Mutations in a nanobody modelled against an actinomycete acyl carrier protein

The starting design is a 118-residue nanobody (VHH) that sits against a largely helical face of an acyl carrier protein from Actinomycetes, using all three CDR loops and part of its framework. Nothing was tested at the bench, and all structures and effects on binding are computed.

Target sequence: MSTDVATAAETVRRIWTEVLGDAPGNGAGATFFESGGESITATRLVIRIEEELGAEIEVGDIFEEDPTLESLVRLVGARSGGSEVTP

Starting nanobody sequence: QVQLQESGGGLVQAGGSLRLSCAASGTTFRIAEMGWYRQAPGKERELVAGIHIGGYTNYADSVKSRFTISRDNAKNTVYLQMNSLKPEDTAVYYCAAVPYGLGGTIYWGQGTQVTVSS

The two are predicted to dock like this:
């Protein structure tokens, strides 16, 4: 139940690895483009995140910010559902 | 199935220009990303240019300022204007497309040969 945030983070990390392949840019500090990302992989990343998590992440968030994996995890968390609860 | 039809390849002298076109069909989903990759004999396929439905573009450094990518979203068609062509641009050029709603799948064209003679 309370693992939904951790599961979202795990999902983002998995998608990142699948989209960018198994050749990360030398550790956790590498940005998307430093990790070998480009426009096709950015688009795939965003599509996968929206489809699996429902987060409102746009390709512009990747191109403009050039995030690290960790900053992307935080961004997705901020956009995945927030604190709003419906009855 | 998404189907991609490329056109516009051919033989051209160095310094010349070509315009490639590629139309996507076979899906009701909008095409999020379209682009061009190329592969020379004995080399790996490499990105040439990509364009997102929202307008973001990305170019390989080797073609920046010489090539221009554009798209017509109503026709699901991507174009590559190639100017100041060099023998090093000789390759098979592949159209690529990533539609929404299909799990981020990349669809590829059959390729069109571009040959730049010195």
């Amino acid at each position: 139940m309370s693992t939904d945030v951790a599961t979202a983070a795990e999902t983002v990390r998995r998608i990142w690895t699948e989209v960018l392949g198994d050749a990360p840019g030398n550790g956790a500090g590498a940005t998307f483009f430093e990790s070998g990302g480009e426009s096709i992989t950015a688009t795939r990343l965003v599509i996968r995140i929206e489809e699996e998590l429902g987060a409102e992440i746009e390709v512009g968030d990747i191109f403009e910010e050039d995030p690290t994996l960790e900053s992307l995890v935080r961004l997705v968390g901020a956009r995945s559902g927030g604190s709003e609860v419906t009855p | 199935q998404v189907q991609l039809q490329e056109s516009g390849g051919g033989l051209v002298q160095a310094g010349g220009s070509l315009r490639l076109s590629c139309a996507a069909s076979g899906t009701t989903f909008r095409i999020a990303e379209m682009g061009w990759y190329r592969q020379a004999p004995g080399k790996e396929r490499e990105l040439v240019a990509g364009i997102h439905i929202g307008g973001y573009t990305n170019y390989a450094d080797s073609v920046k300022s010489r090539f221009t990518i554009s798209r017509d979203n109503a026709k699901n068609t991507v174009y590559l204007q190639m100017n100041s062509l060099k023998p090093e641009d000789t390759a098979v050029y592949y159209c690529a497309a990533v539609p929404y709603g299909l799990g981020g799948t990349i669809y590829w064209g059959q390729g069109t040969q571009v040959t730049v003679s010195s």

Residues are numbered sequentially along each chain, not by an antibody scheme. In CDR1, E33 lies against target I40 and hydrogen-bonds to target S39 and T43. Framework residues Y37 and L47 meet target E38, and Y37 also touches target I40. In CDR2, H52 rests on target T43 and V59, Y56 covers target V59, G60 and F63 and hydrogen-bonds to E64, and N58 bonds to the backbone of target S39. CDR3 sets V98 and I106 against target I40 and R44, and Y100 against target I47. Its glycines make backbone hydrogen bonds, G101 and G103 to target E51 and G104 to target R44. Each design mutates the best nanobody so far, called the parent, and is compared with it.

Per the model, G to R at position 103 in CDR3 probably leaves recognition of the target intact. The backbone bond to target E51 persists, and the arginine forms a salt bridge with target E52 but also approaches the positive target R48. Attraction and repulsion may cancel. The parent is unchanged.

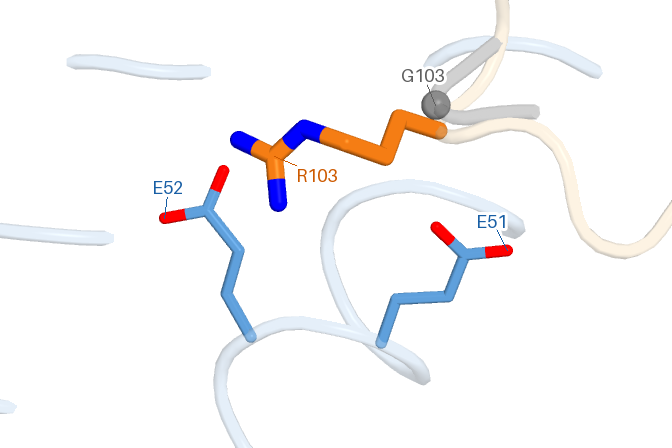
G to R at position 103 beside target E51 and E52, with the old side chain gray, the new one orange and target residues blue. In every panel, a dashed line is a polar contact in that particular model; the description keeps to bonds found in a majority of the models.

The predicted consequence of P to F at position 99 in CDR3 is weakened binding. Both residues only graze target I47, so contacts do not explain the loss. Proline restricts the backbone and may help shape the loop, and it is retained.

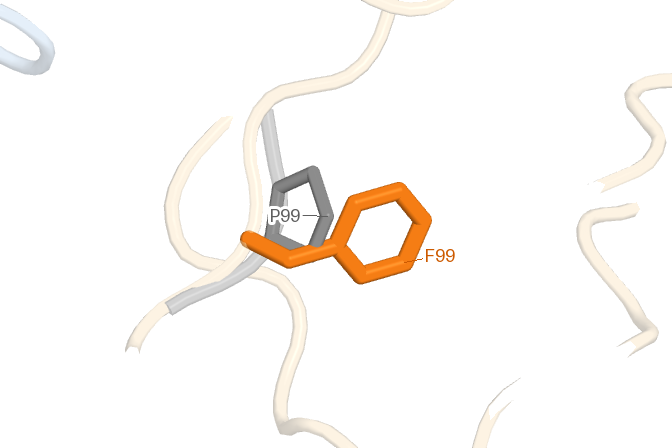
P to F at position 99, with no target residue near enough to draw.

The expectation is that Y to W at position 56 with N to D at position 58, both in CDR2, strengthens binding. Tryptophan covers target V59, G60 and F63 as tyrosine did, and rests against target E64 in place of the hydrogen bond. Aspartate keeps the bond to the target S39 backbone and reaches target F63, although its charge lies near the acidic target E38. This design cannot apportion the gain, and both mutations enter the parent.

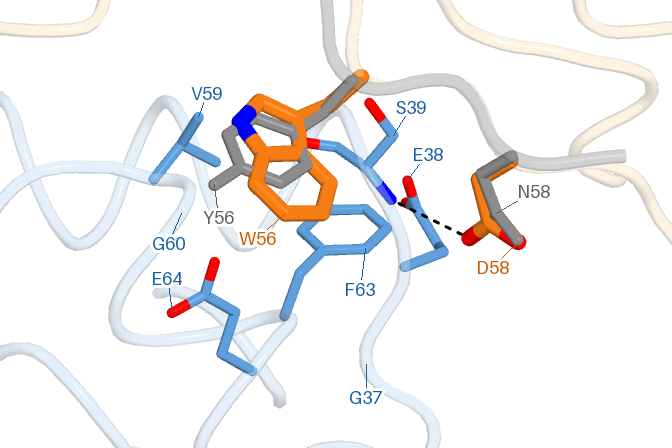
Y to W at position 56 and N to D at position 58, with target residues including E38, S39, V59, F63 and E64.

As for E to H at position 33 in CDR1, the nanobody is predicted to end up binding better. Histidine still lies against target S39, I40 and T43 but gives up glutamate's hydrogen bonds, while binder D58 gains a bond to target S39. That bond may contribute, as may having less negative charge in the region of binder D58 and target E38. H33 is carried forward.

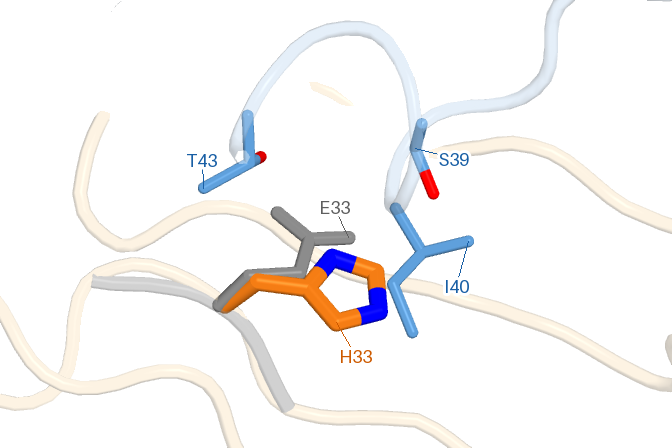
E to H at position 33, with target S39, I40 and T43.

Per the model, H to F at position 33 with G to Q at position 104 probably impairs recognition severely. Phenylalanine touches the same residues as histidine, and glutamine keeps the backbone bond to target R44 while reaching target I47. Other contacts shift: binder H52 gains a hydrogen bond to target T43, and binder D58 loses its bond to the target S39 backbone. Either mutation could be responsible, and neither is kept.

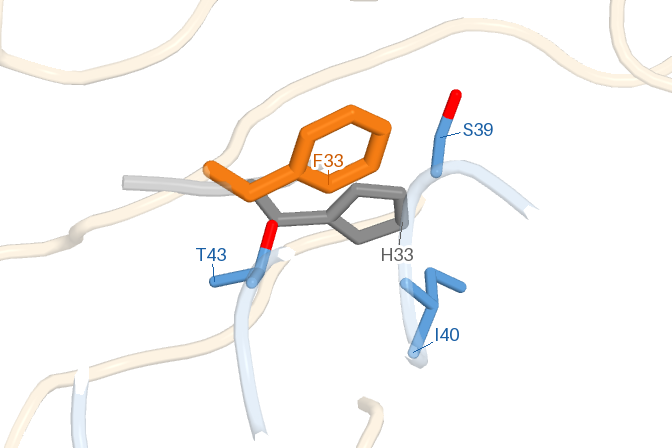
H to F at position 33, with target S39, I40 and T43.

The computed consequence of W to S at position 56 is greatly weakened binding. Tryptophan spans target V59, G60, F63 and E64, whereas the serine design cannot be placed reliably on the target. A small polar side chain probably cannot cover this mostly nonpolar patch. W56 stays.

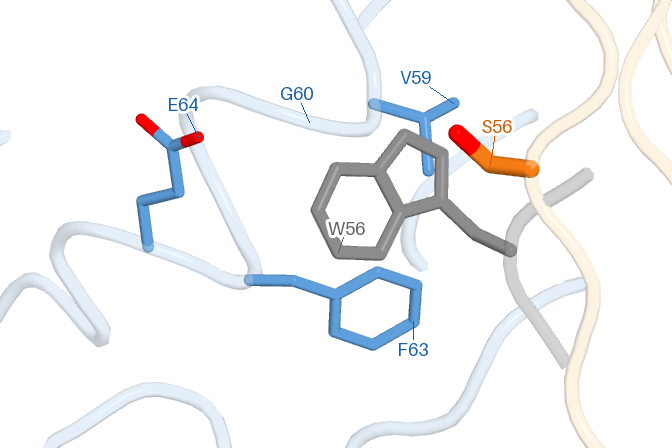
W to S at position 56, with target V59, G60, F63 and E64.

A to Y at position 32 in CDR1 with I to N at position 106 in CDR3 is expected to weaken binding sharply. In the parent, A32 brushes target T43 and I47, and I106 lies on target I40 and R44. No dependable arrangement emerges for the new complex. Crowding by tyrosine and loss of nonpolar contact through asparagine are both plausible, and the pair is discarded.

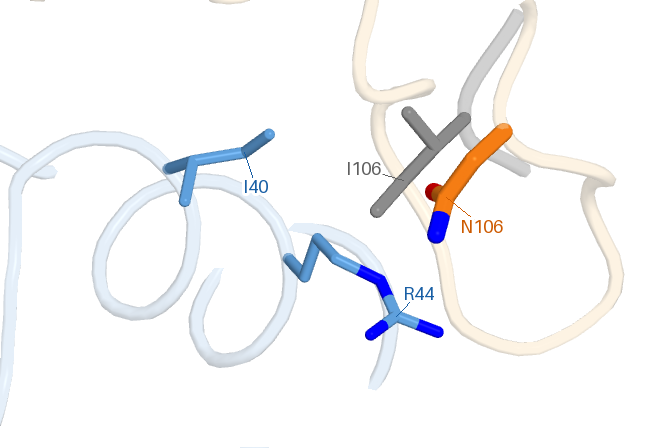
I to N at position 106, with the variant laid onto the parent's pose beside target I40 and R44.

As for F to Y at position 29 in CDR1, the nanobody ends up binding better in the model. Neither ring makes a lasting contact with the target, so the interface offers no explanation, though the added hydroxyl might influence the loop's shape. Y29 joins the parent.

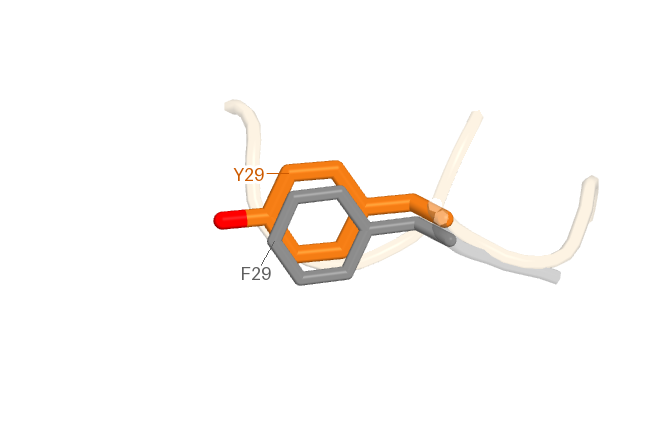
F to Y at position 29, with no target residue near enough to draw.

Per the model, D to Q at position 58 with A to Y at position 96 in CDR3 probably impairs recognition greatly. Glutamine keeps both hydrogen bonds to target S39 and touches target E38, and tyrosine presses on target I40, which alanine hardly reached. However, binder Y37, L47 and V98 lose contact with target I40, E38 and T43, respectively. The added bulk may displace these neighbours, and the parent stands.

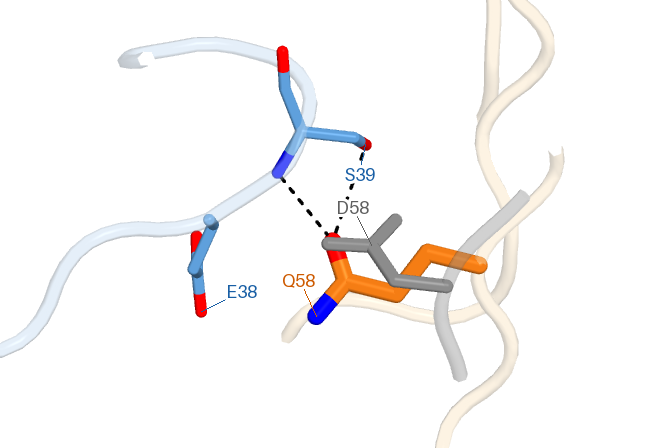
D to Q at position 58, with target E38 and S39.

The predicted consequence of I to W at position 106 is much weaker binding. Both side chains lie against target I40 and R44, so the contacts alone do not explain it. The site may suit a compact aliphatic group better than a broad ring. I106 is kept.

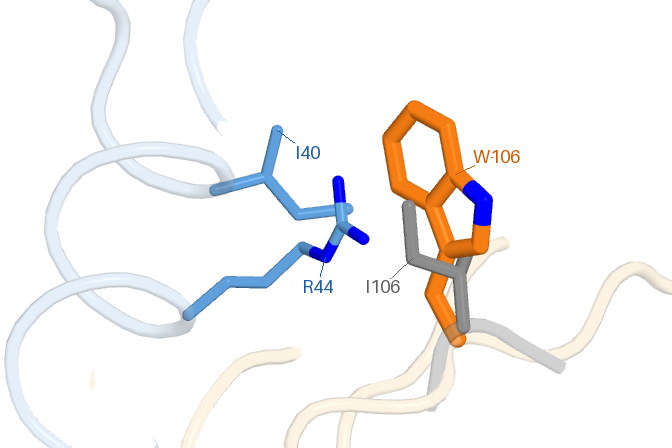
I to W at position 106, with target I40 and R44.

The expectation is that H to E at position 33 with D to N at position 58, restoring both starting residues, greatly weakens binding. Glutamate regains its hydrogen bonds to target S39 and T43, while asparagine keeps only the backbone bond of aspartate's two bonds to target S39. More hydrogen bonds evidently need not mean a better design. The parent retains H33 and D58.

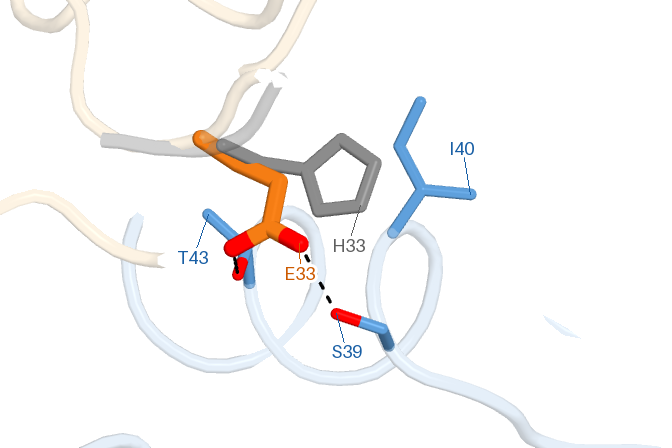
H to E at position 33, with target S39, I40 and T43.

As for D to N at position 58 alone, the nanobody is predicted to end up binding worse. The side chains are similar in shape, so the lost bond to target S39 is a plausible cause. The decline is smaller than for the double reversion, suggesting that H33 contributes too. D58 remains.

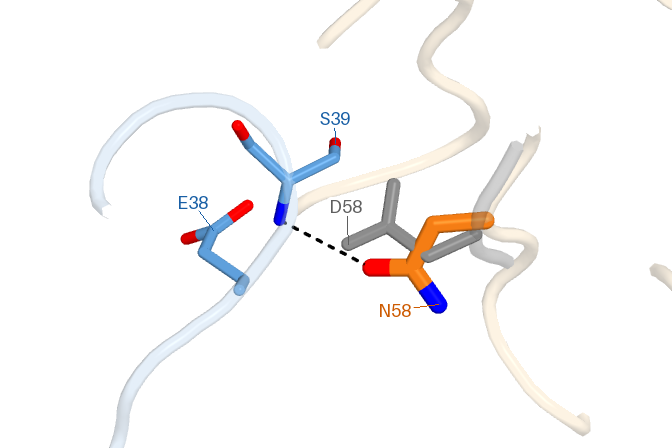
D to N at position 58, with target E38 and S39.

Per the model, G to E at position 104 probably impairs recognition. Glutamate keeps the backbone bond to target R44 and adds salt bridges to target R44 and R48, but binder G101 and G103 lose their backbone bonds to target E51. The loop shape that glycine allows may be worth more than the charge pairing. The mutation is dropped.

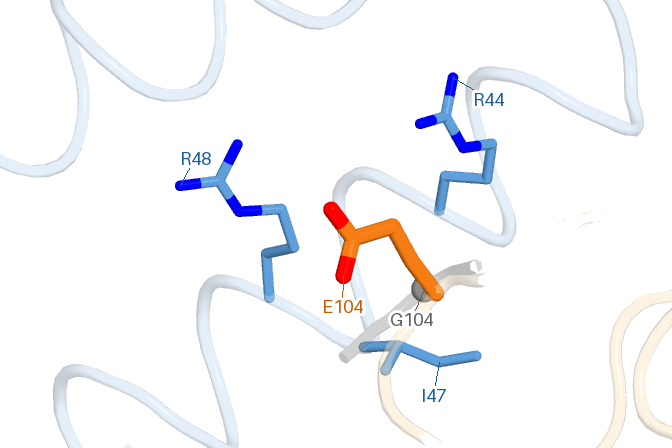
G to E at position 104, with target R44, I47 and R48.

The computed consequence of D to F at position 58 is weakened binding. The ring touches target S39 and F63 but makes neither of aspartate's hydrogen bonds, and binder W56 loses contact with target V59. Nonpolar contact appears to be a poor substitute here, and the parent is unchanged.

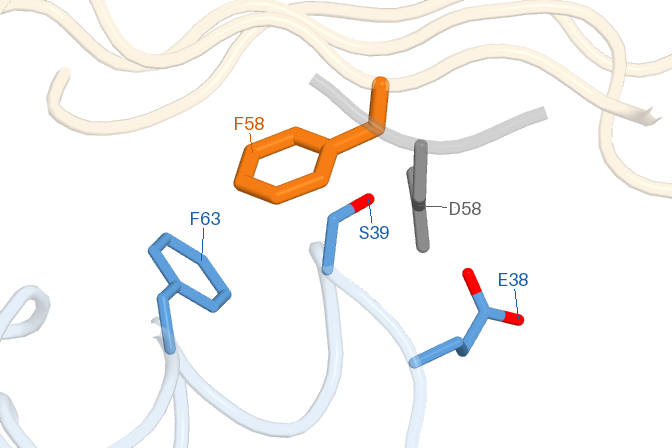
D to F at position 58, with target E38, S39 and F63.

G to P at position 50 in CDR2 with Y to F at position 100 in CDR3 is expected to weaken binding severely. Phenylalanine preserves the contact with target I47. Proline presses on target S39, which glycine only skimmed, and binder H33 and H52 gain hydrogen bonds to that serine while binder D58 loses the bond to its backbone. Contacts with target E38 and V59 also diminish. This suggests a disturbed CDR2, although the two mutations are not separated. Neither is adopted.

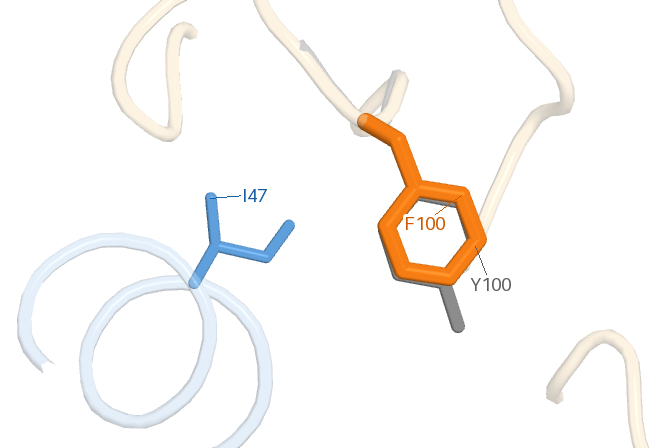
Y to F at position 100, with target I47.

As for Y to I at position 100 with L to G at position 102, both in CDR3, the nanobody ends up binding far worse in the model. In the parent, Y100 lies on target I47 and L102 grazes target E51. The new design docks differently, with I100 just reaching target E64 and the G102 backbone bonding to it. The shift cannot be assigned to either mutation, and the parent stands.

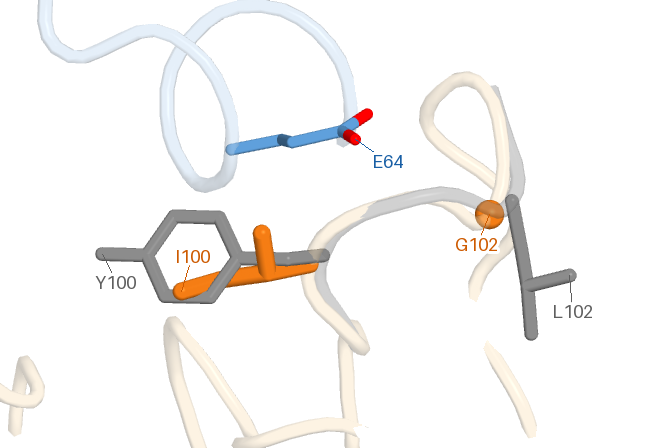
Y to I at position 100 and L to G at position 102 near target E64, with the parent laid onto the new pose.

Per the model, W to Y at position 56 probably leaves recognition intact. Tyrosine covers the same target residues, V59, G60, F63 and E64, and restores the hydrogen bond to E64. Either ring seems adequate, which suggests that D58 supplied the gain when positions 56 and 58 changed together. The parent keeps W56.

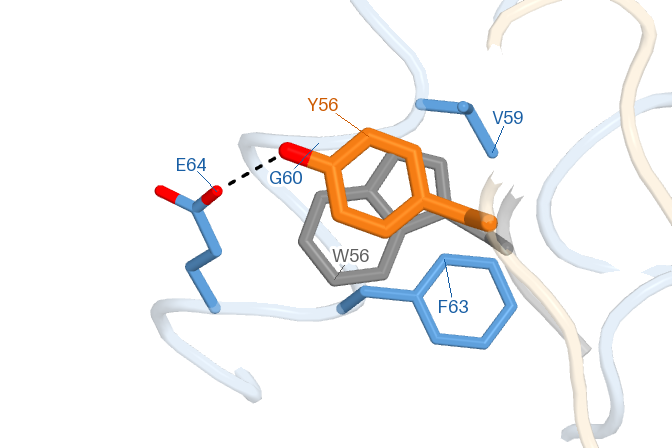
W to Y at position 56, with target V59, G60, F63 and E64.

The best design overall carries F to Y at position 29, E to H at position 33, Y to W at position 56 and N to D at position 58. It is predicted to bind far better than the starting design, with moderate confidence in the modelled interface.

Final nanobody sequence: QVQLQESGGGLVQAGGSLRLSCAASGTTYRIAHMGWYRQAPGKERELVAGIHIGGWTDYADSVKSRFTISRDNAKNTVYLQMNSLKPEDTAVYYCAAVPYGLGGTIYWGQGTQVTVSS

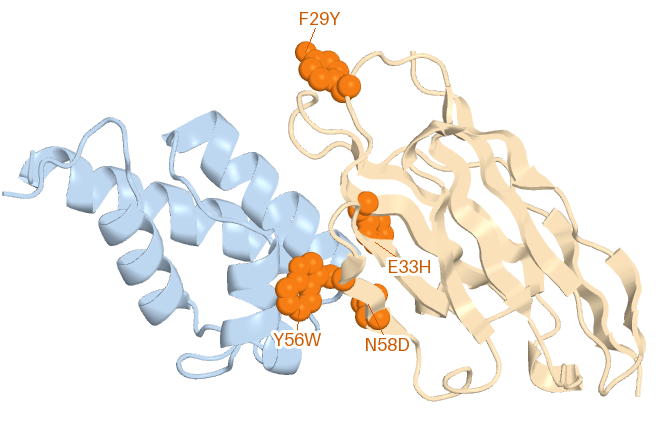
The final complex, with the target pale blue, the binder pale orange and side chains that differ from the start as orange spheres.

Against this target, the predictions favor a large aromatic residue, tryptophan or tyrosine, at binder position 56 to cover target V59, G60 and F63. Around target S39 they favor histidine over glutamate at position 33, and a hydrogen-bonding aspartate over asparagine or phenylalanine at position 58. Tyrosine is preferred at position 29 for reasons the contacts do not reveal. The favored CDR3 keeps V98 and I106 on target I40 and R44, Y100 on target I47, and glycine backbones bonded to target R44 and E51, although position 103 tolerates arginine. The predictions argue against serine at position 56, bulky rings in place of binder P99 or I106, and salt bridges at position 104 that come at the cost of the loop's backbone hydrogen bonds.